The target is ferrous iron transport protein A from Oscillospiraceae, or possibly one domain of it: MWAEQSVTGRANPAPIGGVIPLAMADAGVEMQVMSVKGKEDTKRFLETLGFTKGSEVSVVNRMGGNVIVRVKESRVAISQSMAAKILCCGKE

The starting antibody Fv, with its heavy (HC) and light (LC) chains each numbered sequentially: VH: QVQLQQSGAELMKPGASVKISCKATGYTFTNYFMEWVKQRPGHGLEWIGEILMEDGEAHYNEKFKGKATFTADKSSNTAYMQLSSLTSEDSAVYYCARDSYTSYVYFAYWGQGTSVTVSS VL: DIKMTQSPSSMYASLGERVTITCKASQDIDSLLNWFQQKPGKSPKTLIYRAKYLADGVPSRFSGSGSGQDYSLTISSLEYEDMGIYYCLQYYTDPYTFGSGTKLEIK

A model of the two together, with the target as the first chain:
Amino acid sequence: MWAEQSVTGRANPAPIGGVIPLAMADAGVEMQVMSVKGKEDTKRFLETLGFTKGSEVSVVNRMGGNVIVRVKESRVAISQSMAAKILCCGKE
Amino acid sequence: QVQLQQSGAELMKPGASVKISCKATGYTFTNYFMEWVKQRPGHGLEWIGEILMEDGEAHYNEKFKGKATFTADKSSNTAYMQLSSLTSEDSAVYYCARDSYTSYVYFAYWGQGTSVTVSS
Amino acid sequence: DIKMTQSPSSMYASLGERVTITCKASQDIDSLLNWFQQKPGKSPKTLIYRAKYLADGVPSRFSGSGSGQDYSLTISSLEYEDMGIYYCLQYYTDPYTFGSGTKLEIK
């Protein structure tokens, strides 16, 4: 198996079809929510914040252990572990 | 590059418990889900559930609630699955799997598998 | 639970042949489907993600298509190394569920 050629830090942008957790997304990249993972209480909580399938989402910045996220028209701060439960893909 | 290294084969008696490990190497971040999958000989694949390494929150396929218990040790980047009250139905190969964060592929990396055999 | 009906369960094909394997989901899964290859004694290897995107390092003779409930994996020109069992997996909703597998043998 040949080694990957793209091993630099932010060398490659996410492919359009790629699935990433919101916690790992680059700031300013427009995406949409694919699904929300976790226990039912966690899923309901994140859904009440606007993280529902198809919602437009982007990372604004990161502060300590939190991710500042724009979801639809709102900005919210969530922990890295909460952001990891929101799976996203790039907008086409 | 992430690699998943699982613990070795286990021969168990009915009623016992077994704990399988899956160590991720390559990158040491913990904001990812580790997936667990069961494969019985001659049968397909079954998703057991998943655990977020960062906070230890687990979510199980209903079929495996009470059978499987996940834990994670984020300092060693190692996930564990314990199977309790073993029966012959638990004889299978068990895999861990996770996403690639450099290629953004879901279920991109798979462990080599851990064979569990429950003898009568 | 979403049932994944995979067809055929097994098949023989010749080198250089075009091969198509299908998965039908019991409901719309919004293309949240991967294809895997498993060789004897080995762990699964991801070929296609999100129904149509080729995973890194996978030969371009593999392609995926479909939407809604109906999905296909195609090998444009079969090679000897393509022998194995192929599975689909839906991850639209939990529990995530696999197809029953397609054993591909070369005659």

All structures and outcomes here are computed, and none is confirmed by experiment.

Does histidine in place of HC Tyr104 loosen the predicted hold on the target, relative to the starting design?

Prediction: Yes, greatly. In CDR-H3, the tyrosine lies against target Ala14, Pro15, Gly18 and Ile20, and its backbone hydrogen-bonds to that of target Val19. The variant cannot be placed reliably, so its contacts offer no explanation. The template, meaning the best design so far, remains the starting one.

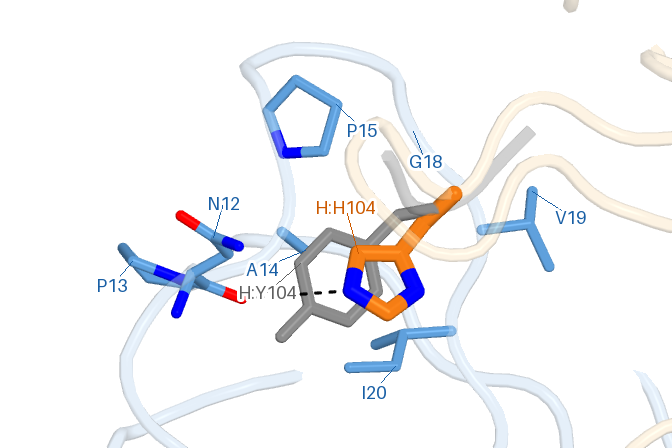
Histidine (orange) in place of HC Tyr104 (gray), with target residues including Pro15, Val19 and Ile20 in blue. Dashes in these pictures mark polar contacts in a single prediction; the description keeps to bonds found in a majority of the models.

Would glutamine in place of LC Tyr49 leave predicted binding any different from the template's?

Prediction: No, essentially no different. This framework tyrosine only grazes target Pro15, Gly17 and Gly18. Glutamine hydrogen-bonds to the target's Gly17 backbone, while HC Glu57 loses a hydrogen bond to target Thr42. Gains and losses may cancel, and the tyrosine stays.

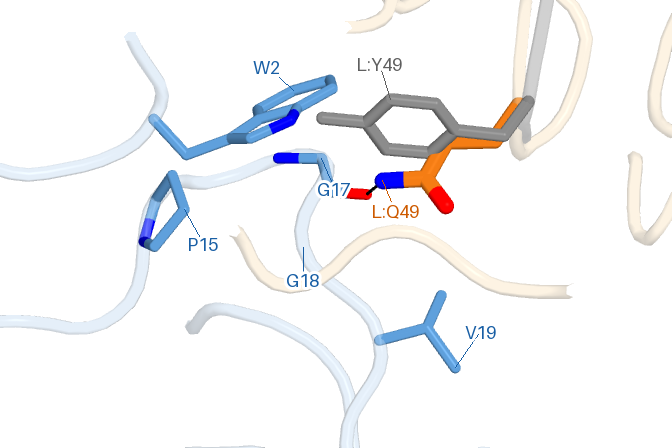
Glutamine in place of LC Tyr49, with target Pro15, Gly17 and Gly18.

True or false: the variant with histidine in place of HC Glu50 and the template are predicted to bind about equally?

Prediction: False; the variant binds far better. The CDR-H2 glutamate forms a salt bridge with target Lys37, whereas histidine rests against that lysine, as HC Tyr106 now does too. HC Glu35 already pairs with the same charge, so a second acid may cost more to strip of water than it repays. HC His50 joins the template.

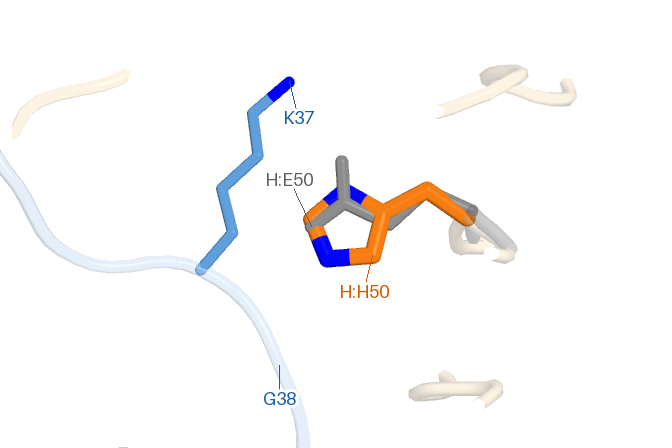
Histidine in place of HC Glu50, with target Lys37 and Gly38.

If the binder carries valine in place of HC Phe33, does its modelled binding get stronger?

Prediction: No, it weakens sharply instead. The CDR-H1 ring lies against target Lys37 and Lys85, and with valine no dependable binding arrangement emerges. Lysines have long hydrocarbon stems, which a broad ring probably covers better than a short, branched side chain can.

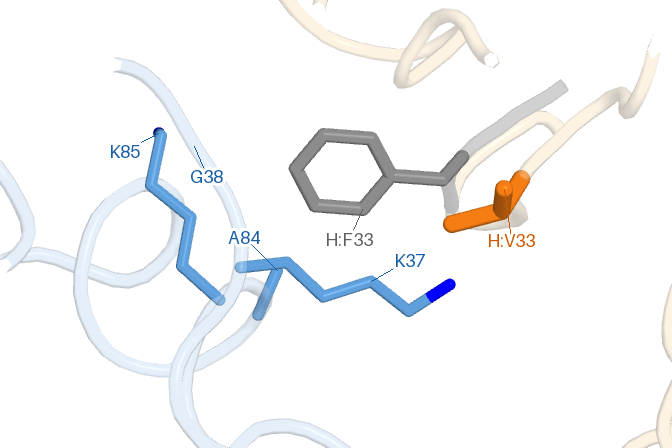
Valine in place of HC Phe33, with target Lys37 and Lys85.

Compared with the template, does asparagine in place of LC Asp94 improve predicted binding?

Prediction: No, binding declines steeply. The CDR-L3 aspartate forms a salt bridge with target Lys43, although it also sits near the like charge of target Glu40. Asparagine has a similar shape but no charge. The variant's placement is uncertain, but the result suggests that the attraction outweighs the repulsion.

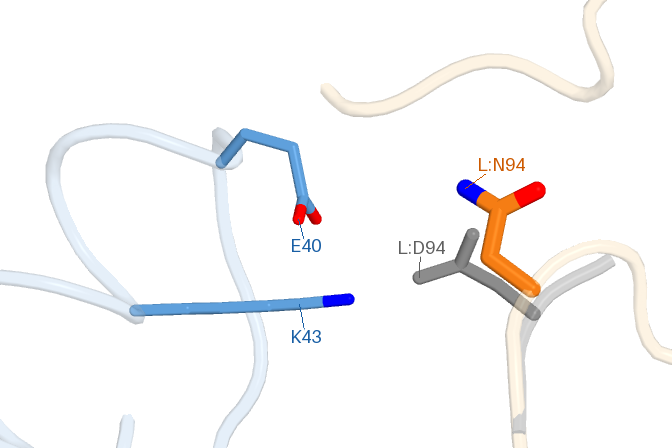
Asparagine in place of LC Asp94, overlaid on the template's pose, with target Glu40 and Lys43.

Is serine in place of HC Glu35 expected to reduce the binder's hold on the target?

Prediction: Yes, the hold is much reduced. In the template, this CDR-H1 glutamate supplies the remaining salt bridge to target Lys37. Serine is short and neutral, and the variant yields no trustworthy complex. The lysine seems to need this acidic partner even though the one at HC position 50 is dispensable.

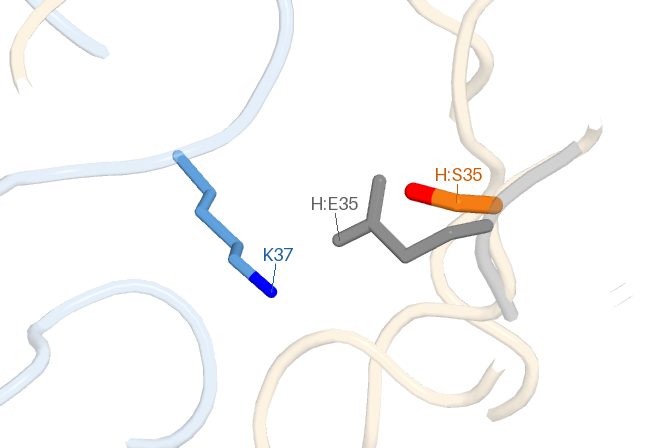
Serine in place of HC Glu35, overlaid on the template's pose, with target Lys37.

Would aspartate in place of HC Leu52 make any difference to computed binding?

Prediction: Yes, it binds far more weakly. The CDR-H2 leucine nestles against target Ser81, Ala84 and Lys85. Aspartate finds no lasting contact, the binder shifts, and HC Asp55 and His59 lose touch with target Ser81 and Gly38, respectively. Nonpolar bulk likely suits this helix surface better than another acid beside HC Asp55 and Glu57.

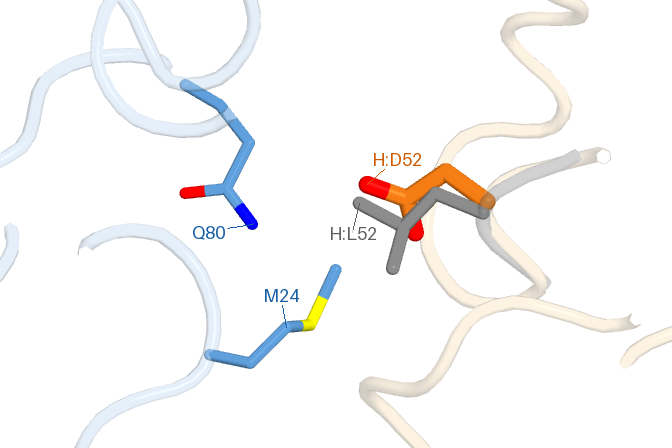
Aspartate in place of HC Leu52, with the template overlaid on the new pose and target Met24 and Gln80 drawn.

True or false: tryptophan in place of HC Tyr104 leaves predicted binding about equal to the template's?

Prediction: False; the variant binds far worse. In the current template, the tyrosine hydrogen-bonds to target Arg10 and the backbone of target Asn12. Tryptophan preserves most of the packing along the target loop and reaches target Met31, but makes neither of those bonds. Its extra surface apparently cannot replace them.

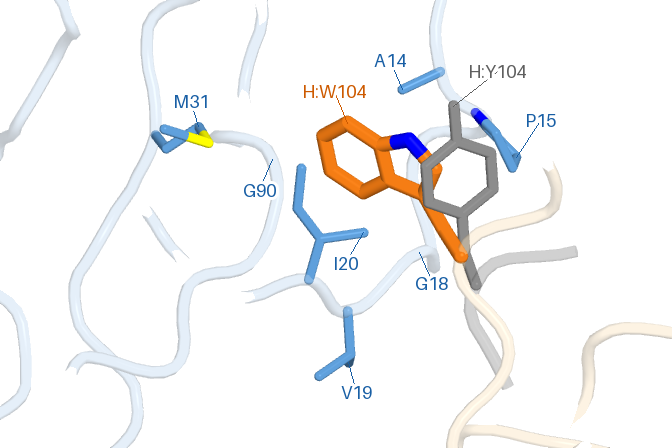
Tryptophan in place of HC Tyr104, with target Pro15, Val19, Ile20 and Met31.

If the template, now containing HC His50, carries histidine in place of HC Tyr104, does modelled binding get stronger?

Prediction: Yes, it gets stronger. Histidine gives up the bond to target Arg10 but keeps those to the target's Asn12 and Val19 backbones, along with most of the loop packing. Elsewhere, HC Asn31 settles against target Ala23 and Met24. The same substitution fares very badly alongside HC Glu50, so its value depends on the rest of the binder. HC His104 is carried forward.

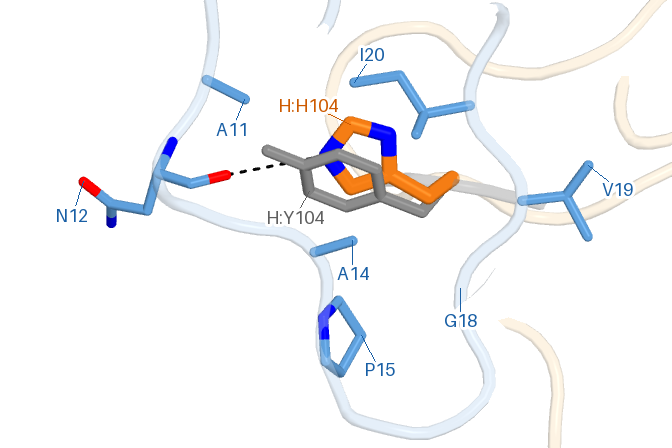
Histidine in place of HC Tyr104, with target Asn12, Pro15, Val19 and Ile20.

Against this template, does arginine in place of HC Tyr101 improve predicted binding?

Prediction: No, binding declines greatly. The CDR-H3 tyrosine only brushes target Gly9 and Ala11. Arginine lies against target Met24, while HC Phe29 loses contact with target Thr8. These small changes do not explain so large a drop.

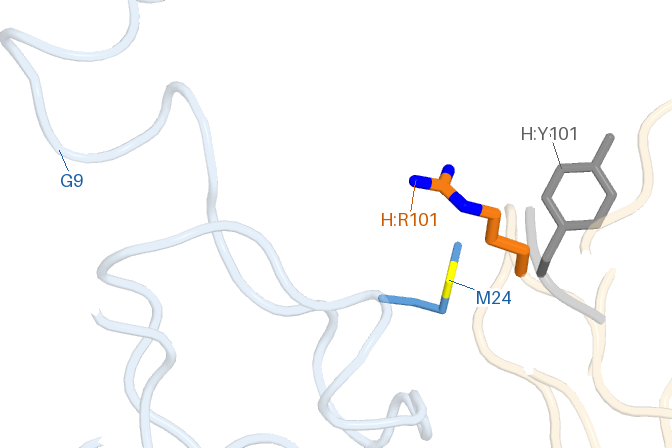
Arginine in place of HC Tyr101, with target Gly9 and Met24.

Does phenylalanine in place of HC His104 weaken the computed hold on the target?

Prediction: Yes, by a wide margin. Phenylalanine covers the same target loop and keeps the backbone pairing with target Val19, but the hydrogen bond to target Asn12 disappears. HC Asn31 also leaves target Ala23 and Met24. As with tryptophan, an aromatic ring seems insufficient without a suitably placed polar group.

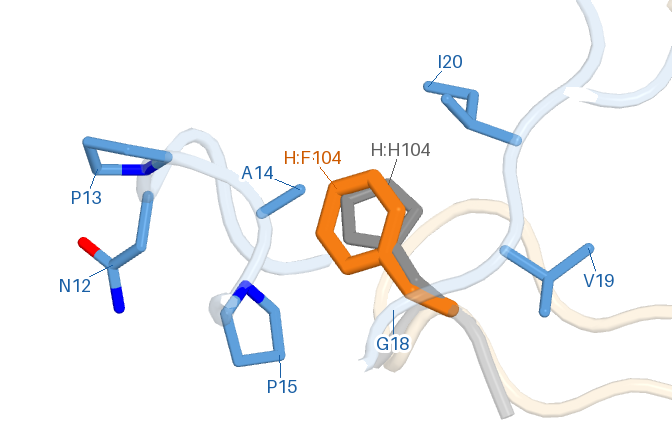
Phenylalanine in place of HC His104, with target Asn12, Pro13, Pro15 and Val19.

Would methionine in place of HC Thr102 change how well the binder is expected to bind?

Prediction: No, hardly at all. The CDR-H3 threonine has no consistent contact with the target. Methionine gains a hydrogen bond to target Asn12, but through its backbone, which suggests that the longer side chain adds little. The template keeps threonine.

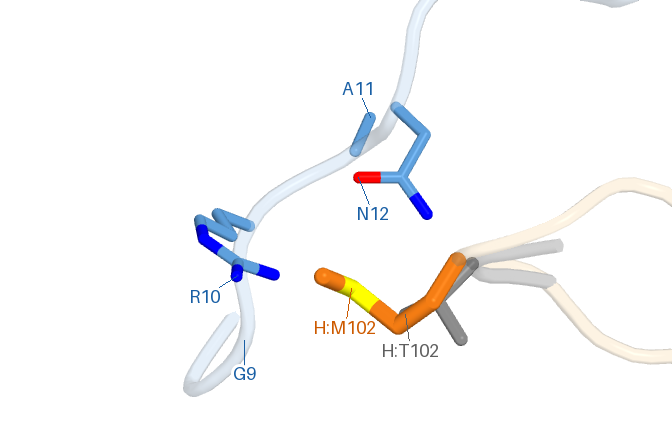
Methionine in place of HC Thr102, with target Gly9 through Asn12.

True or false: the variant with asparagine in place of LC Tyr92 roughly matches the template in predicted binding?

Prediction: False; the variant binds better. The CDR-L3 tyrosine leans on target Lys53 and hydrogen-bonds to it through the binder's backbone. Asparagine instead bonds to the lysine through its side chain, and a compact amide may suit that charged group better than a bulky ring does. LC Asn92 enters the template.

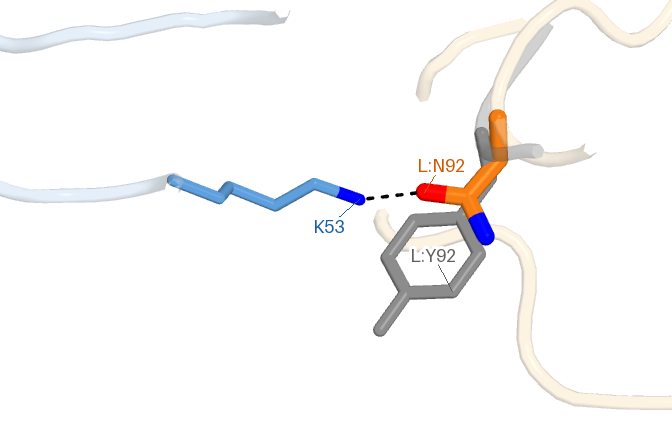
Asparagine in place of LC Tyr92, with target Lys53.

If the binder carries aspartate in place of LC Tyr96, does its predicted binding strengthen?

Prediction: No, it becomes much weaker. The CDR-L3 tyrosine scarcely meets target Lys37, while aspartate forms a salt bridge with it. However, HC Asn31, Phe33 and Tyr101 lose contact with target Ala23, Gly38 and Met24, respectively. This echoes HC Glu50: an additional acid at this lysine appears to cost more than it gives.

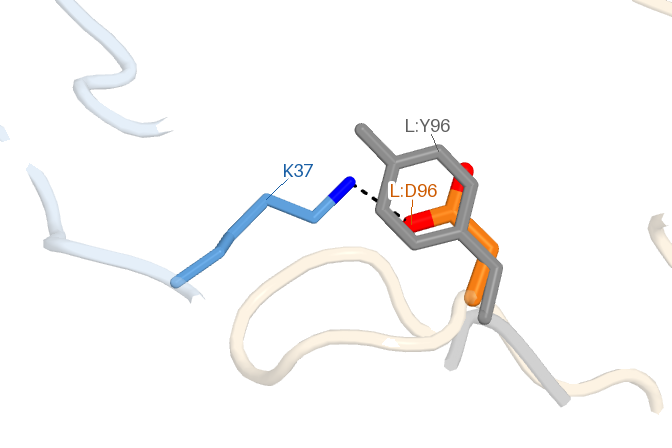
Aspartate in place of LC Tyr96, with the template overlaid on the new pose and target Lys37 drawn.

Next to the template, does the variant with phenylalanine in place of LC Asp94 show improved computed binding?

Prediction: No, binding falls a long way. Phenylalanine trades the salt bridge to target Lys43 for packing against target Lys37. HC Asp99 gains a salt bridge to target Lys37, while CDR-H1 loses contacts with target Pro21, Ala23 and Met24. Both uncharged replacements for LC Asp94 fare poorly, which points to its charge as the useful feature.

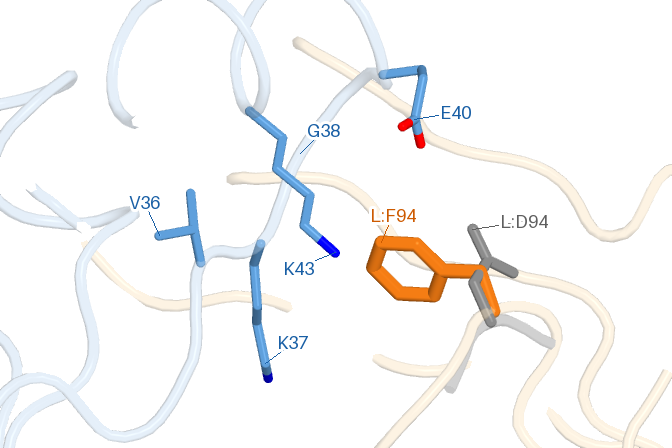
Phenylalanine in place of LC Asp94, with target Lys37, Glu40 and Lys43.

Which design comes out best overall?

It carries histidine in place of both HC Glu50 and HC Tyr104, and asparagine in place of LC Tyr92. It is predicted to bind far better than the starting design, with a confidently modelled interface.

Its sequence: VH: QVQLQQSGAELMKPGASVKISCKATGYTFTNYFMEWVKQRPGHGLEWIGHILMEDGEAHYNEKFKGKATFTADKSSNTAYMQLSSLTSEDSAVYYCARDSYTSHVYFAYWGQGTSVTVSS VL: DIKMTQSPSSMYASLGERVTITCKASQDIDSLLNWFQQKPGKSPKTLIYRAKYLADGVPSRFSGSGSGQDYSLTISSLEYEDMGIYYCLQYNTDPYTFGSGTKLEIK

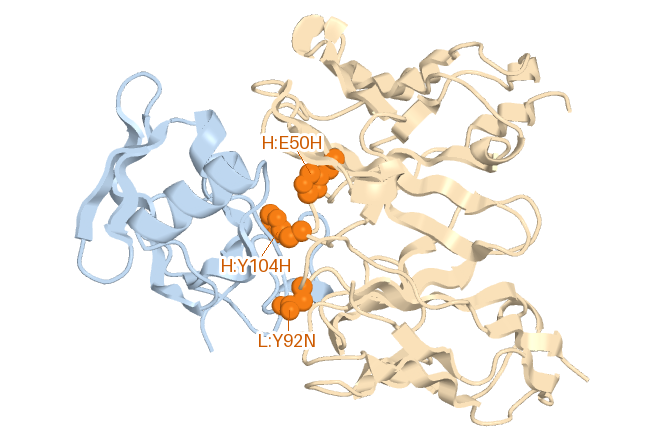
The final complex, with the target in pale blue, the binder in pale orange and the substituted side chains as orange spheres.

What does this target want from a binder?

The predictions favor selectively placed acids: HC Glu35 for target Lys37 and LC Asp94 for target Lys43. Around target Lys37, they otherwise prefer rings, namely HC Phe33, HC His50 and LC Tyr96. They favor nonpolar HC Leu52 against the target helix at Ser81 to Lys85, and a small hydrogen-bonding amide, LC Asn92, at target Lys53. HC Asp55 and Glu57 also pair with target Lys85, though no variant tests them.

Along the target loop from Asn12 to Ile20, the predictions favor a polar ring at HC position 104, with histidine leading only once HC His50 is present. Its hydrogen bond to target Asn12 does not persist in the final model, so that bond is probably only part of the reason.

The predictions disfavor extra acids at target Lys37, removing the charge from HC Glu35 or LC Asp94, valine at HC position 33, aspartate at HC position 52, arginine at HC position 101, and tryptophan or phenylalanine at HC position 104.